# Mutations in a minibinder against DarP

The target was the dual-action ribosomal maturation protein DarP, and the binder was a 63-residue, three-helix miniprotein.

Target sequence: MRGRDEETGEFRGASRSQQRREALEIFDLGEKLVALTPAQLAKLPVPESLIPHIEESKRITSHIAHKRQLAFLAKHMRREDEQTLAAIRDALDANSDTARREVAAIHRVERWRERLLAEGDVALAELLEAYPAADRQQLRQLVRNAIHERAKNKPPRAYRELFQVLRDLSQEQGLESGDSELEDGESASEDDE

Starting binder: QSVAESIFKNLKDHILRAINSPDPSEKRVKTLKGFFERNKDLFTEEQIKEAEEKLKELEEYLQ

Structure prediction before any mutation:
């Protein structure tokens, strides 16, 4: 039915199309970085290895040499992983409603995690009132493990998993309860800065 | 000063997002450390201490 992975499957053609799209997006991102003022560039989480290439591209006035330098910058940017490039894209779109909501959600979940670690069952009881689908025993175990990890200087696996569980809970609960009443509030888009 | 505050806010937000992501990469961490170091002279002592603590936590996720 869907012979996606076969000999000449569309997956391979789609992979080539995706690679071309990604290359164009990286080139466009490089052009945006070069167009920034020094003050704007200073605000971005750009890898140190790219900064000299960005600065050289800004200094070149010849049209042909400039295009060549942009291609060179793009080549170096393709050596970066997607996490790094995504962070740069997010920073360039600082006024995006999506980016602002994501950051706000992260901070809200972090606040719950810190309260759980500091206040224990008191915070857990409040969480369960706000998010009835939460698994009390799972959360208590994660909190206990996270405290243990920190005390023993272990990798913070439970600490990170606690975030993921809380984030998933927040998203699931919001979808079930909320589509209707919470977001008609005023500050739907905030300036931040 | 407002530029310095904006830079620190961006740094902190990106560090926190990396700390709370599934698998922060070595390149992502190196980028954030570089971002911190090249702007460090713009930050207050308290901000430097806060960023260093968060970066140390982030590095532990690589181990």
């Amino acid at each position: 039915m869907r012979g996606r992975d076969e000999e000449t499957g569309e997956f391979r053609g789609a992979s080539r199309s995706q690679q071309r799209r990604e290359a164009l997006e990286i080139f466009d991102l490089g052009e945006k970085l070069v167009a920034l003022t020094p003050a704007q560039l200073a605000k971005l989480p750009v890898p140190e290895s790219l900064i000299p290439h960005i600065e050289e591209s800004k200094r070149i006035t010849s049209h042909i040499a400039h295009k060549r330098q942009l291609a060179f910058l793009a080549k170096h940017m393709r050596r970066e992983d997607e996490q790094t490039l995504a962070a740069i894209r997010d920073a360039l779109d600082a006024n995006s409603d999506t980016a602002r909501r994501e950051v706000a959600a992260i901070h809200r979940v972090e606040r719950w995690r810190e309260r759980l670690l500091a206040e224990g069952d008191v915070a857990l009881a409040e969480l369960l009132e706000a998010y009835p689908a939460a698994d009390r025993q799972q959360l208590r175990q994660l909190v206990r493990n996270a405290i243990h990890e920190r005390a023993k200087n272990k990798p913070p696996r439970a600490y990170r998993e606690l975030f993921q569980v809380l984030r998933d809970l927040s998203q699931e609960q919001g979808l079930e309860s909320g589509d209707s009443e919470l977001e008609d509030g005023e500050s739907a888009s905030e300036d931040d800065e | 000063q407002s530029v310095a505050e904006s830079i620190f806010k961006n740094l902190k937000d990106h560090i926190l997002r990396a700390i709370n992501s599934p698998d922060p990469s070595e390149k992502r961490v190196k980028t954030l450390k570089g971002f911190f170091e090249r702007n460090k002279d713009l930050f207050t002592e308290e901000q430097i201490k806060e960023a260093e603590e968060k970066l140390k936590e982030l590095e532990e996720y690589l181990q």

The site spanned several DarP helices and loops. The binder's first helix ran from target K43 toward I106 and F163, the following loop lay by target D81 and Q83, and the second helix covered target K43 to I51. All structures and binding effects described here came from computation, not experiment. Mutations are in the binder, and each design was compared with the baseline, the best design up to that point.

## N20Y

Binder N20, in the first helix, hydrogen-bonded to target E110 and R113 and touched F163. Tyrosine here was predicted to be beneficial and entered the baseline. It gave up those hydrogen bonds and lay against target I106, R167 and Q171. The ring probably gained more by covering this partly nonpolar surface than the amide had by bonding.

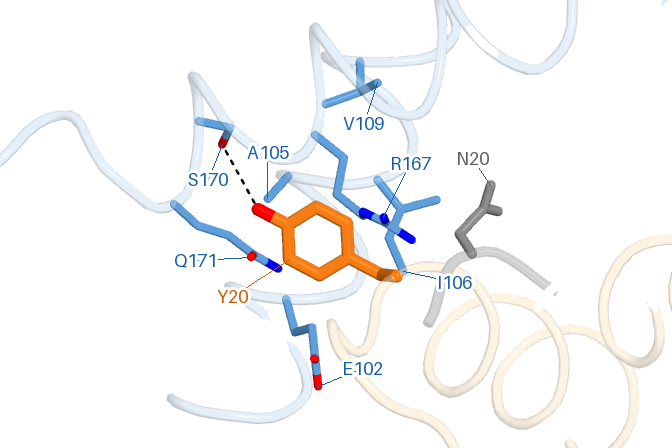
N20Y near target I106, R167 and Q171, with the old side chain gray, the new one orange and target residues blue. Each close-up shows one of several predicted models, with close polar atoms joined by dashes; the text goes by what most predictions agree on, which may be fewer bonds.

## S25T

In the loop, binder S25 hydrogen-bonded to target D81 and, through a backbone bond, to Q83. The change to threonine was predicted to be neutral and was not kept. Both bonds survived, and the added contact with D81 apparently mattered little.

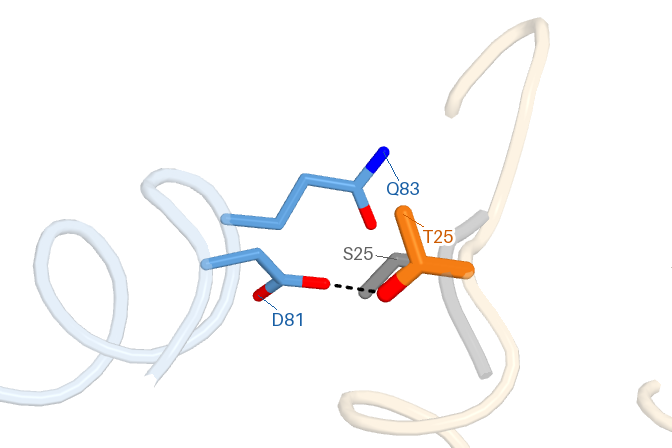
S25T beside target D81 and Q83.

## L16E

Binder L16, in the first helix, rested against target I106. With glutamate in its place, computed binding went down. The new residue hydrogen-bonded to target H107 but sat close to E110. Charge repulsion and the loss of nonpolar contact likely outweighed the bond.

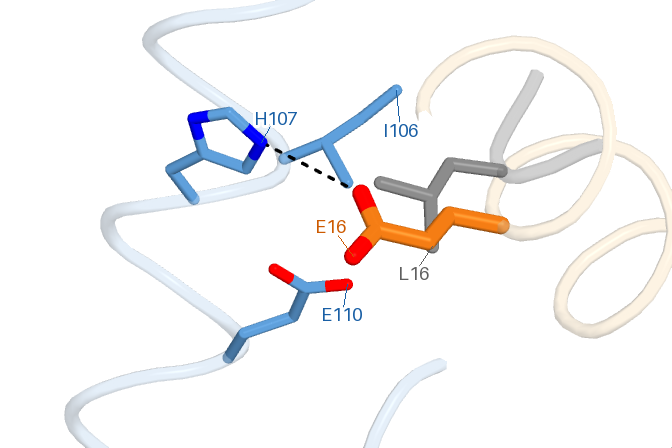
L16E among target I106, H107 and E110.

## I19L

A turn further along, binder I19 touched target F163. Leucine was predicted to be harmless but offered no gain, so isoleucine stayed. L19 made no consistent target contact, while binder R17 gained packing with target D90. The contact with F163 may have been dispensable.

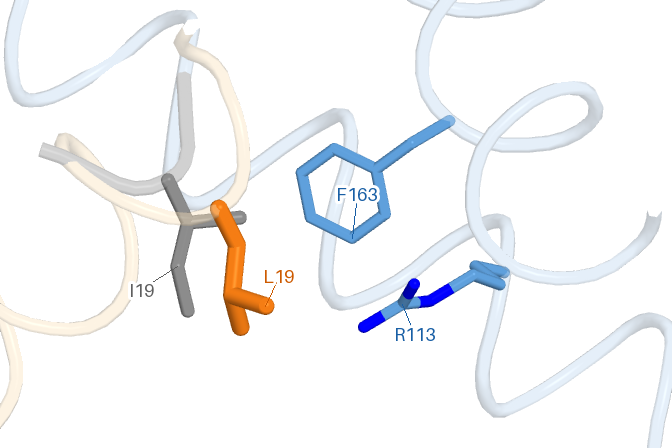
I19L with target R113 and F163.

## I7M

Early in the first helix, binder I7 lay against target A42 and K43. Methionine was predicted to be strongly deleterious. It reached the same residues, but binder R38 lost its salt bridge to target E48 and its hydrogen bond to the L44 backbone. The flexible side chain may have braced this end of the interface less well than branched isoleucine.

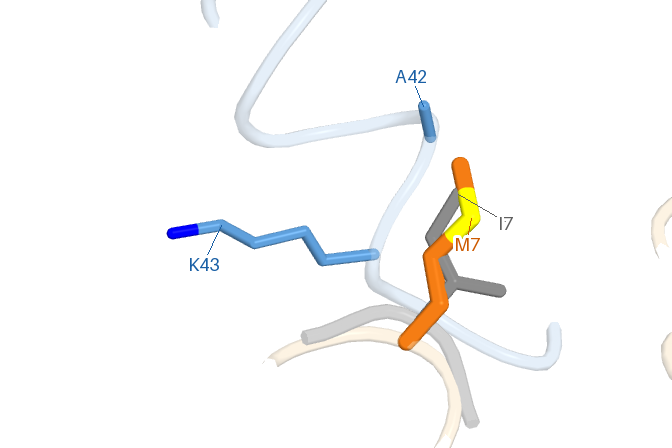
I7M next to target A42 and K43.

## S6E

The neighboring binder residue, S6, also touched target K43. Computed binding went up with glutamate, and this design became the baseline. E6 kept the contact and added a salt bridge to the lysine, the likely source of the gain.

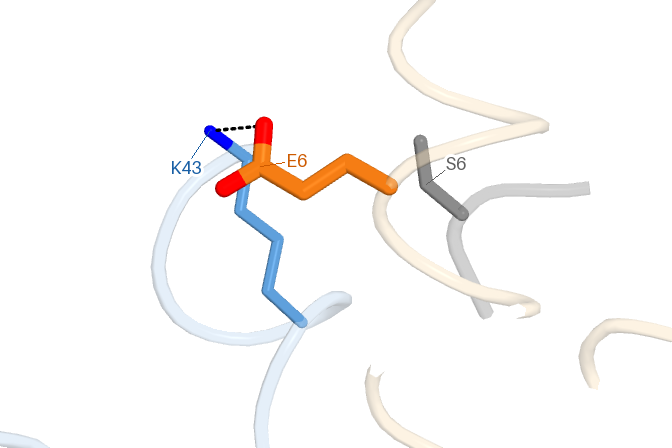
S6E and target K43.

## N39M

Binder N39, in the second helix, only grazed target A42. Replacing it with methionine was predicted to be very harmful. M39 made fuller contact with A42, and bonds shifted around target Q83, where binder R28 lost one while D23 and S25 gained backbone bonds. These changes did not explain so large a drop.

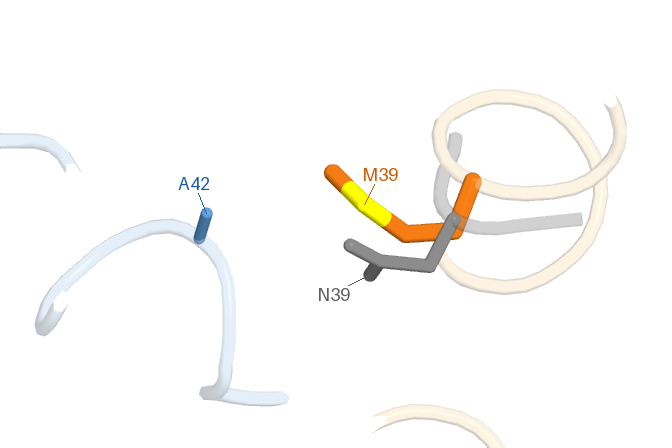
N39M beside target A42.

## L16P

This design put proline in place of binder L16, which lay against target I106. Computed binding fell sharply. P16 scarcely reached I106, and binder R17 lost contact with target A99. Like glutamate, proline removed leucine's nonpolar contact. Lacking a backbone amide hydrogen, it probably also distorted the helix.

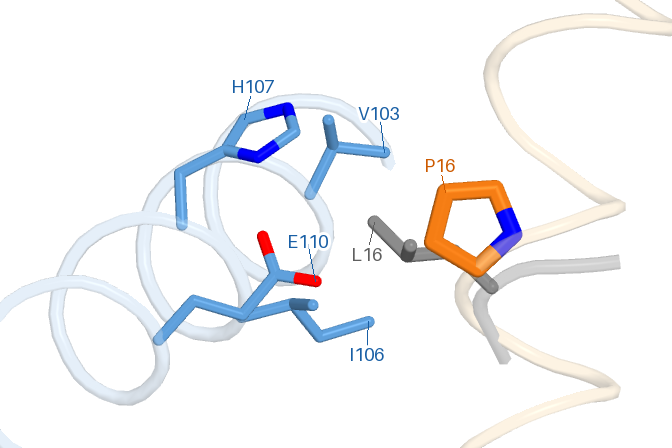
P16 replacing L16 near target V103, I106, H107 and E110.

## P24A

The binder's loop residue P24 had only marginal contact with target R160. Alanine was predicted to be deleterious. It brushed target Q83 instead, and binder R28 lost its hydrogen bond to Q83 while D23 gained one. Proline's value may have lain in stiffening the loop.

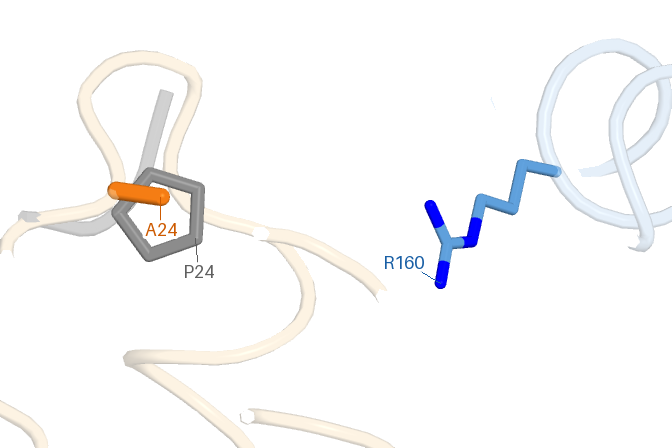
P24A with target R160.

## R28L and E60S

Binder R28, in the second helix, touched and hydrogen-bonded to target Q83, while binder E60, in the third, skimmed target P156. Together, leucine at 28 and serine at 60 were predicted to be helpful, and both joined the baseline. L28 stayed against Q83 and formed a backbone hydrogen bond with target T84, and S60 settled against P156. Binder K12 and D13 also engaged target H107. Shorter side chains may have allowed a closer fit, but neither mutation was tested alone.

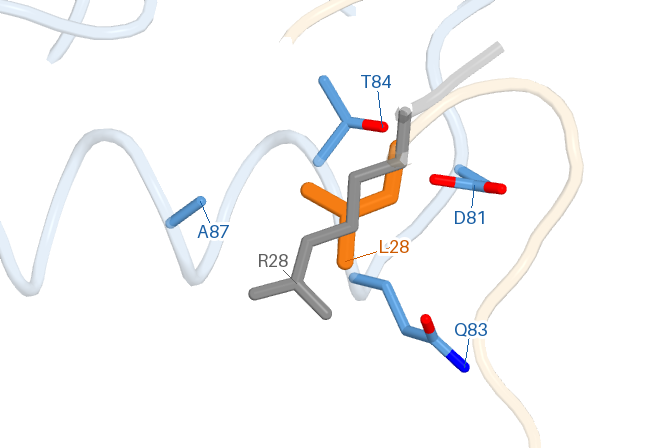
R28L among target D81, Q83, T84 and A87.

## L28Y and T31I

In the second helix, binder L28 contacted target Q83 and T84, and binder T31 touched target V46, P47 and T84. Introducing tyrosine and isoleucine together sent computed binding steeply down. Y28 extended to target A87 but lacked the backbone bond with T84, and I31 lost V46. Binder D23 and K27 also lost contacts with target Q83 and D81. Extra bulk may have pushed the loop away, though the effect could not be assigned to either mutation.

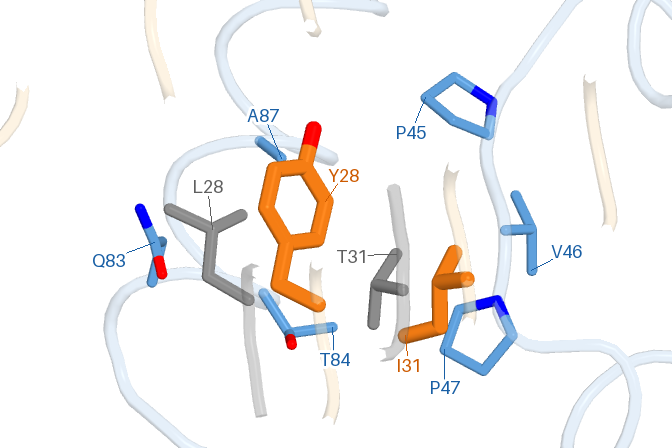
L28Y and T31I near target V46, P47, Q83, T84 and A87.

## E6M

Binder E6 formed a salt bridge with target K43. Methionine at this position was predicted to be highly deleterious. It still touched the lysine but could not pair with its charge, and binder K12, L16 and R17 lost contacts further along the helix. With both serine and methionine faring worse than glutamate, the negative charge appeared to be what counted.

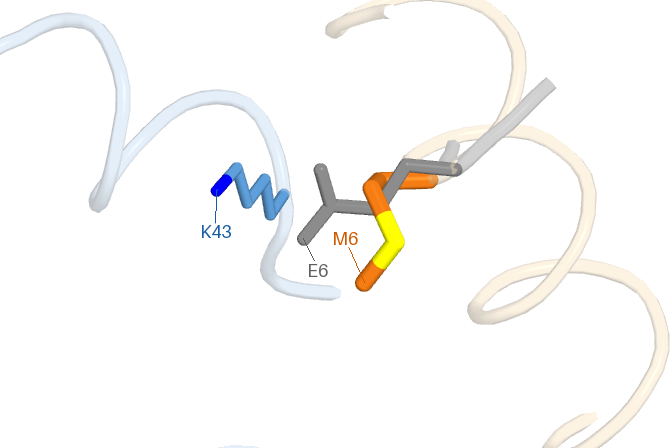
E6M beside target K43.

## E57S

In the third helix, binder E57 made a salt bridge with target R113 and touched Y159. Computed binding went down when it became serine. S57 had no lasting target contact, and binder K12 and D13 disengaged from target H107. Serine was presumably too short, as well as uncharged, to replace this link.

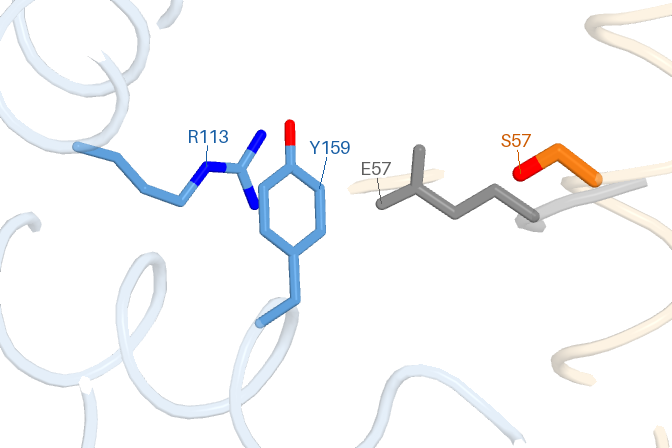
E57S with target R113 and Y159.

## I7M with E6, L28 and S60

Methionine again replaced binder I7, which in the updated baseline touched target K43. The mutation was once more predicted to be very harmful. M7 contacted both A42 and K43, yet binder L16, I19 and T31 lost contacts with target H107, F163 and T84, respectively. The losses differed between the two backgrounds, suggesting that isoleucine helped seat the binder as a whole.

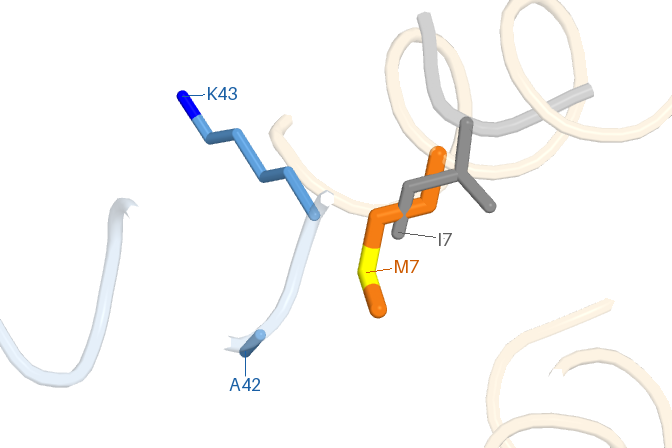
I7M in the updated baseline, with target A42 and K43.

## H14N

Binder H14, midway along the first helix, lay against target P45, A87, D90 and A91. Asparagine was predicted to be neutral and was not adopted. It retained only the contact with P45, so the ring's wider reach apparently contributed little.

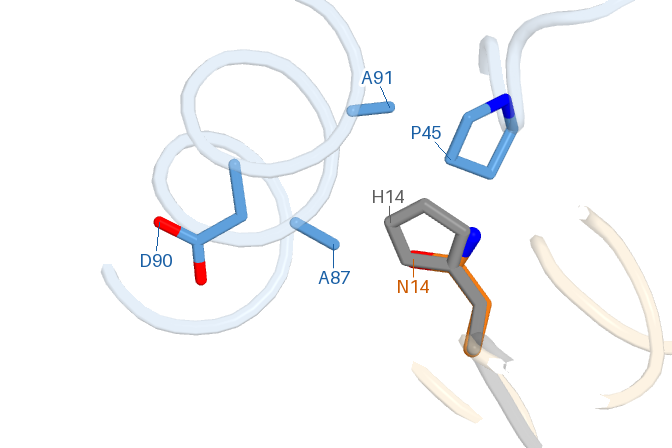
H14N among target P45, A87, D90 and A91.

## L32Q

Binder L32, in the second helix, made only glancing contact with target P45. Glutamine was predicted to be harmful. It remained at the fringe of P45 and A87, while binder K12, H14 and L16 lost contacts and Y20 gained a hydrogen bond to target R113. Leucine may have supported the packing between the binder's helices, a role poorly suited to a polar amide.

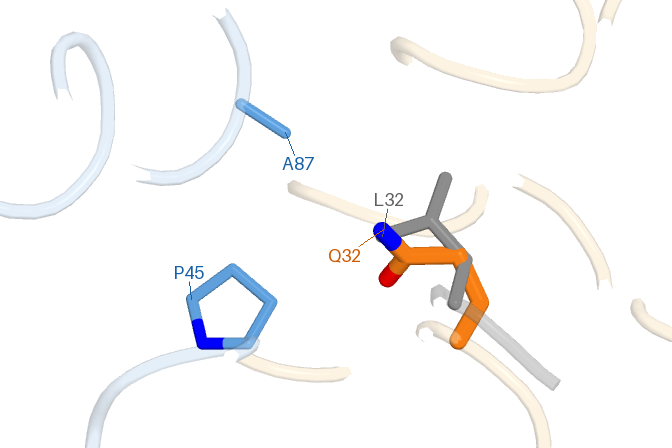
L32Q near target P45 and A87.

## The final design and the preferences of DarP

The best design carried S6E, N20Y, R28L and E60S. It was predicted to bind far better than the starting binder, with a confidently modelled interface.

Final binder: QSVAEEIFKNLKDHILRAIYSPDPSEKLVKTLKGFFERNKDLFTEEQIKEAEEKLKELESYLQ

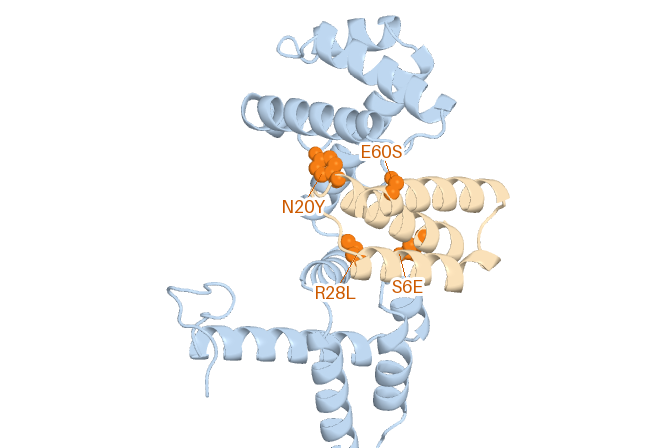
The final complex, with the target pale blue, the binder pale orange and the side chains that differ from the start as orange spheres.

The predictions favored acidic side chains at binder positions 6 and 57, paired with target K43 and R113. Between those sites, they favored leucine at 16, by target I106 and H107, and tyrosine at 20, against target I106, F163 and R167. Isoleucine suited position 7, and leucine at 28 with serine at 60 was favored as a pair. Binder R17 bridged to target D90 and E102, F35 covered target K43 to P45, and R38 bound target E48 and the nearby backbone, although mutation never tested these residues.

Binder positions 14, 19 and 25 tolerated conservative changes. The predictions argued against methionine at 6, 7 or 39, an acid or proline at 16, and enlarging 28 and 31 together. They also favored keeping binder P24 and L32, which had little contact with DarP but may have held the binder in shape.